Substitutions in a minibinder against a bacterial cyclic nucleotide-binding domain

The binder covered a stretch of exposed strands and neighboring loops on its target, a bacterial cyclic nucleotide-binding domain-containing protein. This surface offered a strand edge with free backbone groups, a patch of aromatic and aliphatic side chains, and a polar rim. All structures were computed, and every effect came from comparing the scores of predicted interfaces, with nothing measured.

Target sequence: MARLKNLPQERPLPLASLIEARENQVLSMALAQSDRVQISLFSFADGESVSEEEYFGDTLYLILQGEAVITFDDQKIDLVPEDVLMVPAHKIHAIAGKGRFKMLQITLIDEER

Starting binder, 81 residues: MDLMFMLAQKFDRFDGVNLSVLYENELTLEISYDDIEELYKLLDKITKKVKKEVEKNGEKAKVYVIIDEGRAYHIVEFEPQ

Structure prediction before any mutation:
């Protein structure tokens, strides 16, 4: 059934310490095995970004380190550490860093596909 | 939509895929398995998913799968028809 993975069970750790991209990399690590929710930890090297994306469920972004910009058709939103932003299902957006950054993404999975 | 990033997110949901690394439009998957039969099943699932998404999106893809801590690797590569 659903379970969490890649997370400490005995000694707490800073979440951002679990992932570190090298130069010119983007790393993605799933923190859950579930048919209902995707929880992903990301590390983006300086200069890396994700082109336009959309998800079939609501998505939450939480910035852990560094700064990022989320771009929609006609606006940009700056995010700093501890900022959270929800992007509704089907809304197209892009994410880029102002330098290196790390984030947590939680996306609800719609079973109507 | 960025095909390689979408593939990374889909593969992250596979049992046995531990980390996805995107570098210069190439995707590398770090995997784990208990025995050789699980390895072959996982590689087959990855291959089928890449092929399906390449055909659906009309973009070529090349995915590396790291096996045995880098001692071997598997390449999955498809181009649209």
């Amino acid at each position: 059934m659903a379970r969490l993975k890649n997370l400490p069970q005995e000694r707490p750790l800073p979440l951002a310490s679990l992932i570190e991209a090298r130069e010119n990399q983007v790393l993605s690590m799933a923190l859950a095995q579930s048919d209902r929710v995707q929880i992903s930890l990301f590390s983006f090297a300086d200069g890396e970004s994700v082109s336009e994306e959309e998800y079939f469920g609501d998505t939450l972004y939480l910035i852990l380190q560094g700064e990022a910009v989320i771009t929609f058709d006609d606006q940009k939103i700056d995010l700093v550490p501890e900022d959270v932003l929800m992007v509704p299902a089907h809304k197209i957006h892009a994410i880029a860093g102002k330098g290196r950054f790390k984030m947590l993404q939680i996306t609800l999975i719609d079973e109507e596909r | 939509m960025d095909l390689m990033f979408m593939l990374a997110q889909k593969f992250d949901r596979f049992d046995g895929v531990n980390l996805s690394v995107l570098y210069e439009n190439e995707l590398t998957l770090e995997i784990s398995y208990d025995d050789i039969e699980e390895l072959y099943k996982l590689l087959d699932k990855i291959t089928k998913k890449v092929k399906k998404e390449v055909e659906k999106n009309g973009e070529k893809a090349k995915v590396y799968v790291i096996i045995d801590e880098g001692r071997a690797y598997h390449i999955v590569e498809f181009e649209p028809q």

At the outset, the binder's first strand paired with the target's, joining Ser20 to target Ser28 and Leu22 to target Val26 through backbone hydrogen bonds. On the binder's first helix, Phe5 lay against target Phe42, Val50 and Glu53, while Gln9 hydrogen-bonded to target Gln38, Tyr55 and Gln105. Each round made substitutions in the binder and was judged against the reference, the best design up to that point.

Round 1 changed Phe14 to Leu, which was predicted to leave binding about the same. The phenylalanine in this loop had only grazed target Lys5 and Gln33, and the leucine grazed Lys5 alone. The ring apparently contributed little, and the starting design remained the reference.

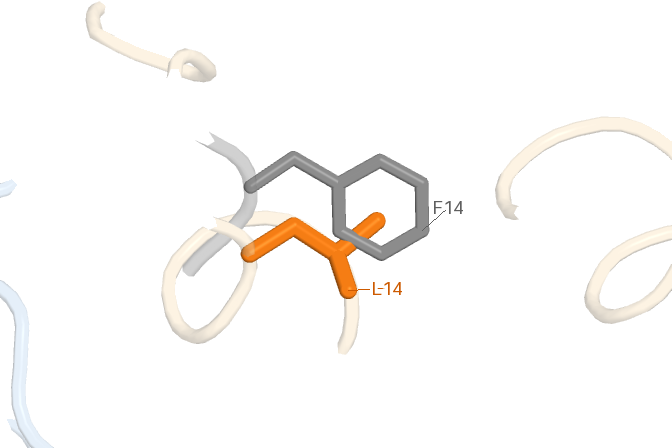
Phe14 to Leu, with no target residue near enough to draw; close-ups show the old side chain in gray, the new one in orange and target residues in blue. These views use one predicted model apiece and draw its polar contacts as dashes; some don't hold up in repeat predictions, and the text doesn't count them.

In round 2, Asp15 to Leu was predicted to diminish binding greatly, and the variant could not be placed reliably on the target. The aspartate had only brushed target Gln33, so its contacts did not explain the loss. A small charged residue may have suited this loop better than a hydrophobic one.

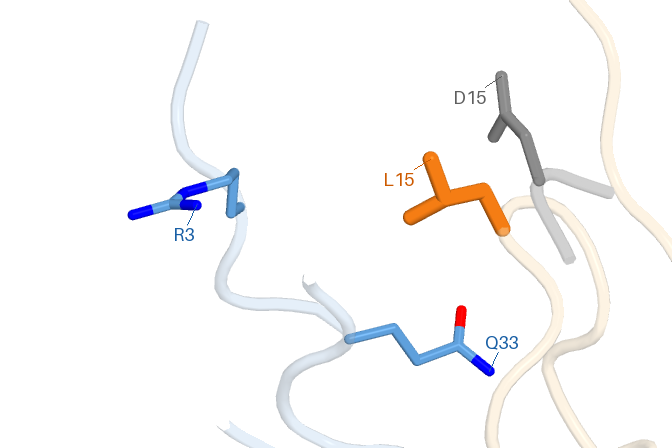
Asp15 to Leu, with target Arg3 and Gln33.

Round 3 combined Met1 to Gly, Phe5 to Tyr and Glu55 to Asp, and the variant was expected to be a much weaker binder. No trustworthy pose emerged. Of the original binder residues, Phe5 had packed firmly, Met1 had skimmed the target loop from Ser51 to Glu54, and Glu55 had made no lasting contact. No single substitution could be blamed.

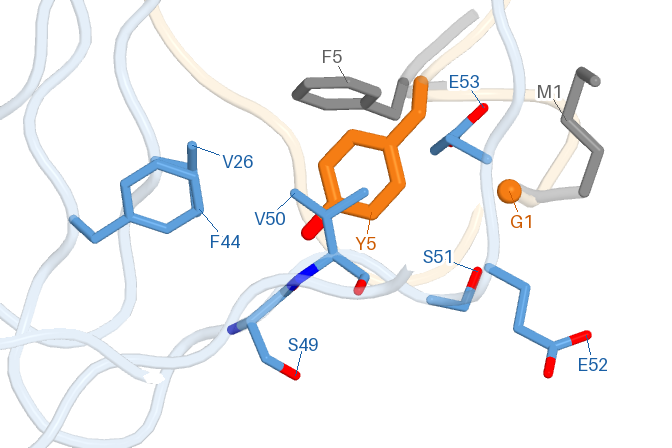
Phe5 to Tyr and Met1 to Gly, laid onto the earlier pose, with target Phe44, Val50 and Ser51 to Glu53.

Asp2 to His, Gln9 to Glu and Leu22 to Asp, in round 4, were together predicted to destabilize the complex severely. The binder's position was again uncertain. Asp2 had been peripheral, but glutamate lacked the hydrogen-bond donor of the Gln9 amide, and aspartate put a charge where Leu22 had covered target Val26. Either could have been costly.

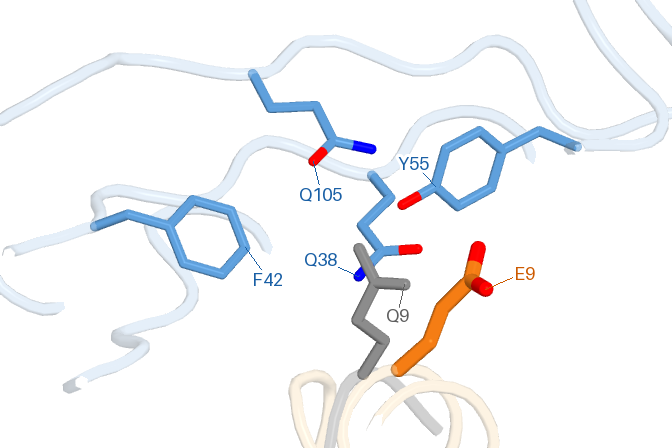
Gln9 to Glu, laid onto the earlier pose, with target Gln38, Phe42, Tyr55 and Gln105.

Round 5 brought together Phe5 to Tyr, Phe14 to Leu and Glu24 to Gly, and this design was predicted to bind better. Tyr5 kept the ring's packing against target Phe42, Val50 and Glu53, Leu14 stayed marginal, and Gly24 came lightly against target Asn24. New backbone hydrogen bonds linked binder Asp15 to target Gln33 and binder Asn18 to target Ala30, suggesting a closer fit of loop and strand. The credit could not be divided, and all three substitutions entered the new reference.

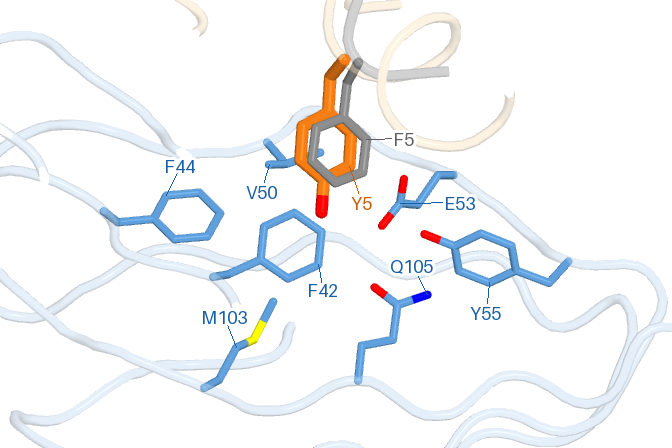
Phe5 to Tyr, with target Phe42, Phe44, Val50, Glu53 and Tyr55.

With Asp15 to Glu, Asn18 to Glu and Ser20 to Val, the round 6 variant was far inferior by the score. Glu18 gained a salt bridge to target Lys5, and Val20 preserved the strand pairing. However, Glu15 lost the aspartate's salt bridge to target Arg3 and its backbone bond to Gln33, while binder Tyr5 came off target Phe42 and Glu53. The new charge pair apparently could not offset these losses.

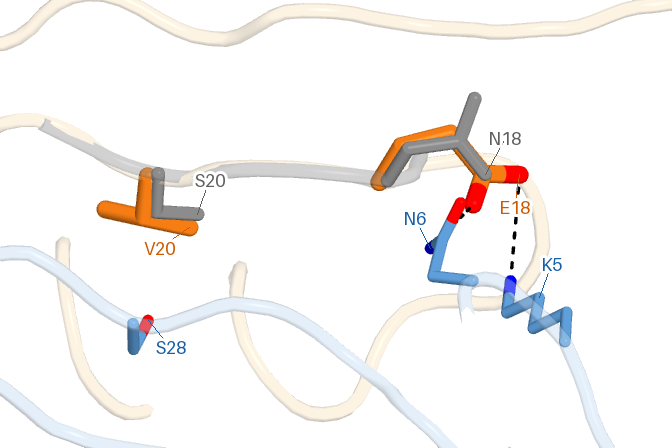
Asn18 to Glu and Ser20 to Val, with target Lys5, Asn6 and Ser28.

Round 7 tested Met1 to Gly alone, and the variant was predicted to bind much worse. Both residues merely skimmed the target near Ser51 and Glu52. The clearer difference lay elsewhere, as binder Asp15 lost its bonds to target Arg3 and Gln33. The effect therefore seemed indirect.

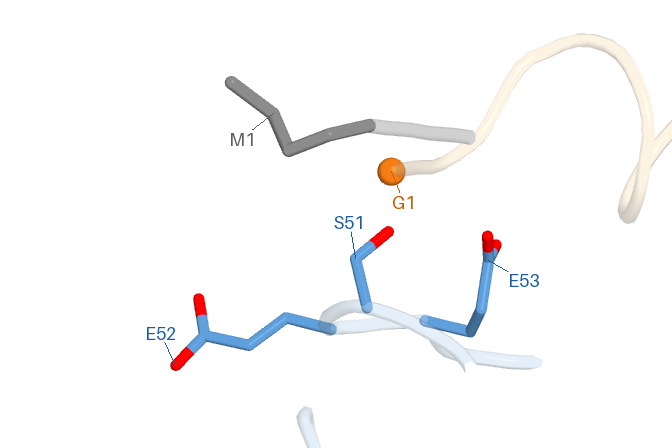
Met1 to Gly, with target Ser51, Glu52 and Glu53.

In round 8, Tyr5 to Leu, Asp12 to Ser and Asp15 to Asn were predicted to diminish binding sharply. The binder shifted, and Leu5 lay against target Ser49 and Val50, away from Phe42. Ser12 lost the aspartate's hydrogen bonds to target Ser28 and Ser40, and neutral Asn15 made no salt bridge to target Arg3. Binder Gln9 also left target Gln38 and Tyr55. Several anchors had probably loosened at once.

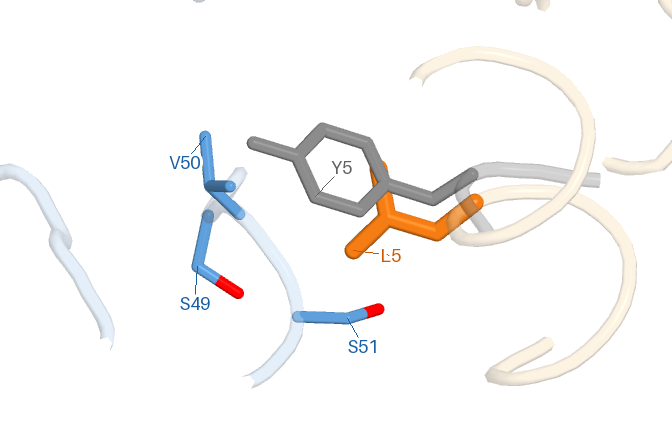
Tyr5 to Leu, with the old binder laid onto the new pose, beside target Ser49, Val50 and Ser51.

Round 9 changed Phe11 to Leu and was predicted to boost binding. Neither side chain made steady contact with the target, so the smaller residue may have altered how the first helix settled. Binder Tyr5 now reached target Phe44, Gln9 packed against target Phe42, and Asp12 gained a backbone bond to target Lys5. Contacts with target Gln105, Ser40 and Ile109 were given up. Leu11 was carried forward in the new reference.

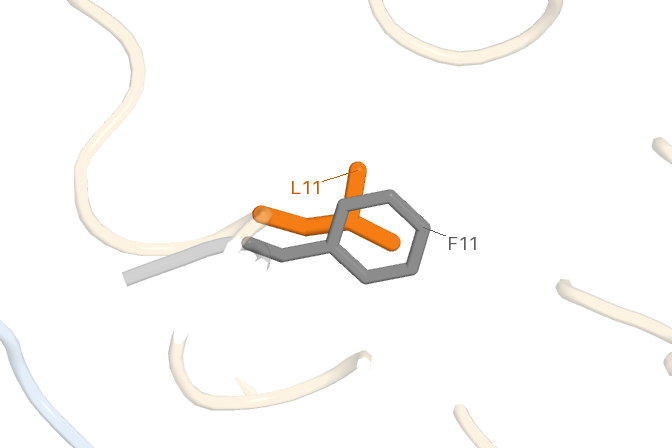
Phe11 to Leu, with no target residue near enough to draw.

The round 10 variant, carrying Asn18 to Ser, Leu19 to Asn and Leu22 to Val, was expected to be a weaker binder. Its backbone bonds to target Asn6 and Val26 survived. However, polar Asn19 kept only target Met29 and lost Leu27, and the shorter Val22 no longer packed against target Val26. Strand pairing thus seemed to benefit from hydrophobic side chains long enough to cover their neighbors.

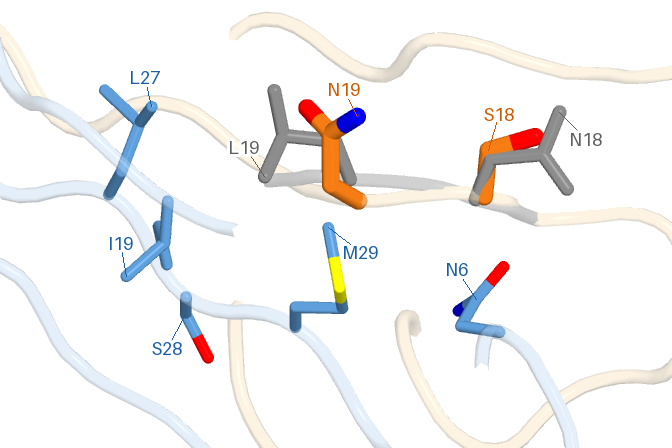
Leu19 to Asn and Asn18 to Ser, with target Asn6, Ile19, Leu27 and Met29.

Glu55 to Asp, in round 11, was about level with the reference by the score. This position on the binder's second helix had no lasting target contact with either residue, and the charge was conserved. Binder Asp12 picked up packing against target Ser28 without evident benefit, and the substitution was not kept.

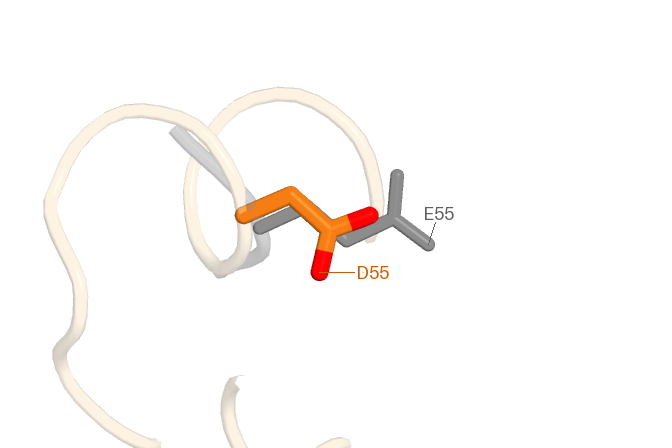
Glu55 to Asp, with no target residue near enough to draw.

Round 12 introduced Asp2 to Leu, Gln9 to Met and Ser20 to Glu, which were predicted to destabilize the complex greatly. No dependable pose was found. Methionine could not reproduce the hydrogen bonds from Gln9 to target Gln38 and Tyr55, and glutamate added bulk and charge where Ser20 had fitted against target Ser28. Both were plausible causes, while Asp2 had made only glancing contact.

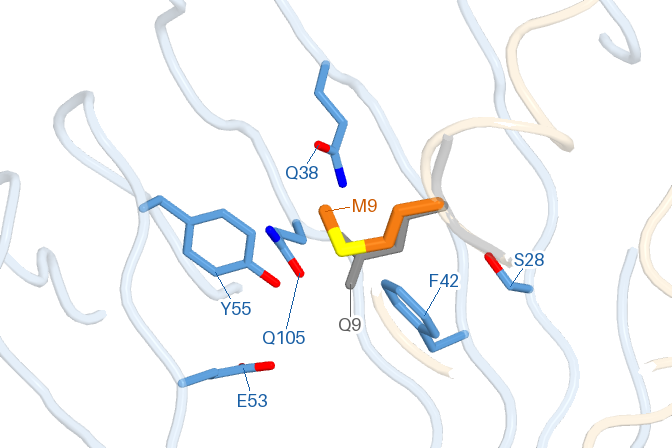
Gln9 to Met, laid onto the earlier pose, with target Gln38, Phe42, Tyr55 and Gln105.

Round 13 returned to Met1 to Gly, which on this reference was predicted to stabilize the complex. Met1 had been lying against target Glu53 and Glu54, whereas glycine only brushed that loop. Binder Asp2 gained a backbone bond to target Glu53, and binder Met6 packed against Glu53 and Tyr55, although Tyr5 left Glu53. Removing the side chain may have let its neighbors approach. The background differed from that of round 7 only by Leu11, so the predicted effect depended strongly on context. Gly1 joined the reference.

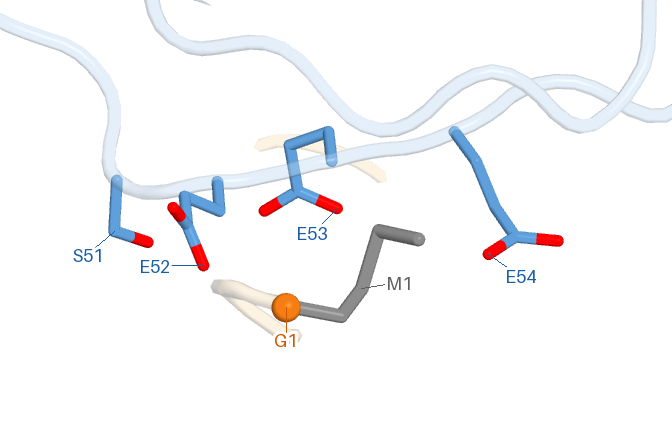
Met1 to Gly, with the target loop from Ser51 to Glu54.

In round 14, Val17 to Met gave a design predicted to bind far worse. The backbone bond from this position to target Lys5 persisted, but binder Tyr5 lost target Phe44, and binder Met6 lost target Glu53 and Tyr55. A longer, more flexible side chain in the loop may have disturbed the seating of the helix.

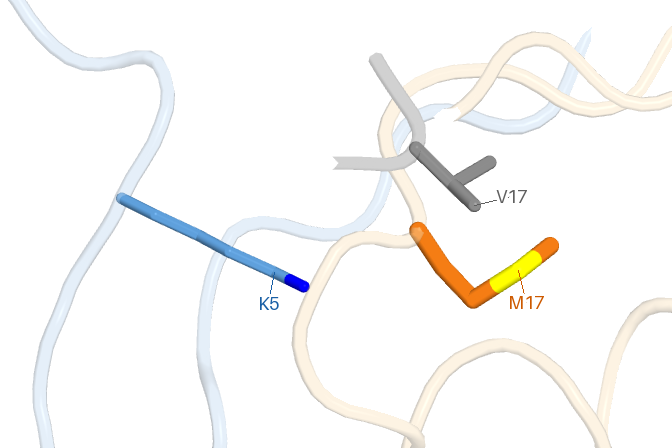
Val17 to Met, with target Lys5.

Round 15 combined Gln9 to Arg, Asp15 to Glu and Asn18 to Arg, and the result was much inferior by the score. Arg9 still hydrogen-bonded to target Gln38 and Tyr55, Glu15 made only faint contacts, and Arg18 kept the backbone bond to target Asn6. Yet binder Tyr5 and Met6 lost the same packing as in round 14. Preserving hydrogen bonds was apparently not enough when the helix fitted less closely.

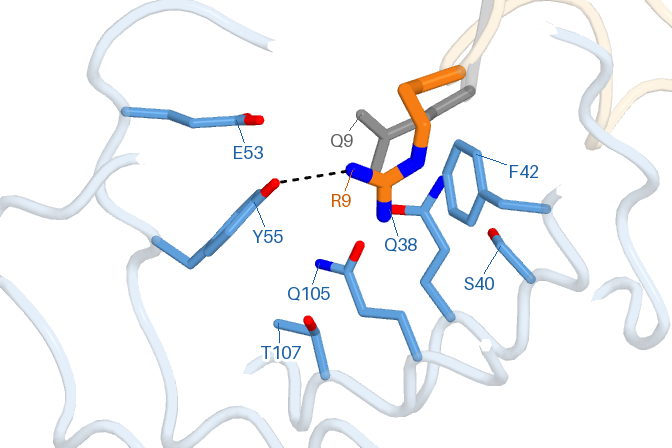
Gln9 to Arg, with target Gln38, Phe42, Glu53 and Tyr55.

Gln9 to Ala, Asn18 to His and Glu30 to Met, in round 16, produced what was expected to be a far weaker binder. Its placement was unresolved. Alanine lacked the reach and polar groups of Gln9, histidine altered a position bonded to target Asn6, and methionine could not keep the salt bridge from Glu30 to target Arg22. Their separate costs remained unknown.

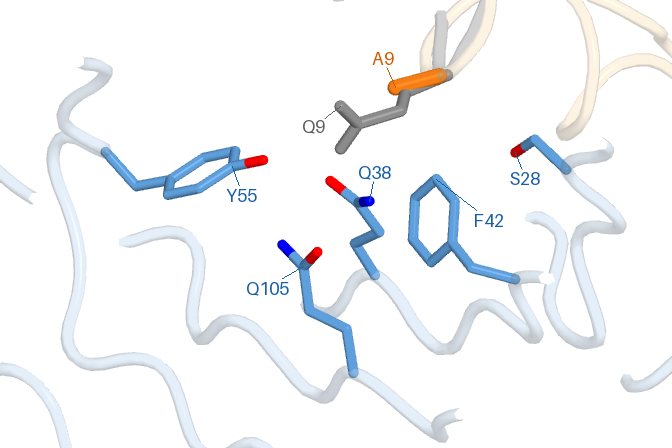
Gln9 to Ala, laid onto the earlier pose, with target Gln38, Phe42 and Tyr55.

The best design overall was that of round 13, carrying Met1 to Gly, Phe5 to Tyr, Phe11 to Leu, Phe14 to Leu and Glu24 to Gly. It was predicted to bind far better than the starting design, and its interface was modelled with confidence.

Final binder: GDLMYMLAQKLDRLDGVNLSVLYGNELTLEISYDDIEELYKLLDKITKKVKKEVEKNGEKAKVYVIIDEGRAYHIVEFEPQ

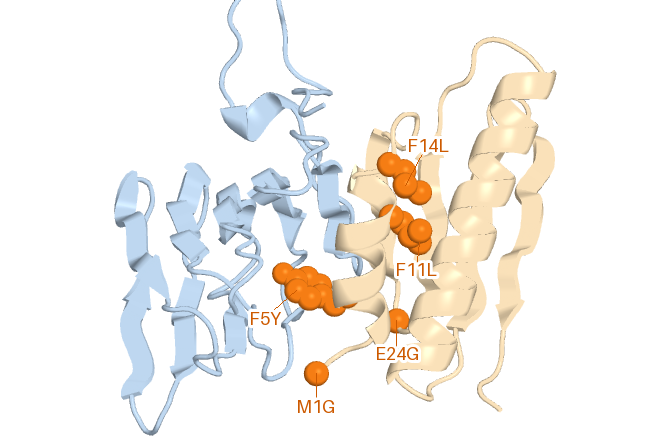
The final complex, with the target in pale blue, the binder in pale orange and the side chains that differ from the start as orange spheres.

The predictions favored a binder that paired with the target's strand at Val26 and Ser28 and seated a helix beside it. On the binder's strand, they favored leucines at 19 and 22 to cover target Ile19, Leu27, Met29 and Val26, and a small serine at 20. On the helix, they favored an aromatic ring at 5 against target Phe42, Phe44 and Val50, Met6 against target Glu53 and Tyr55, and glutamine at 9 bonding to target Gln38 and Tyr55. Binder Asp12 and Glu30 supplied polar links to target Ser28 and Arg22. Most of these preferences rested on contacts or grouped substitutions, so they were less certain than those tested singly.

Single substitutions favored leucine over phenylalanine at binder position 11, and glycine at 1 only once Leu11 was present. They argued against leucine at 15 and methionine at 17. More broadly, the predictions disfavored replacing Gln9 or Asp15, putting polar residues in place of the strand's leucines, and gaining a contact at the rim at the expense of the helix's packing.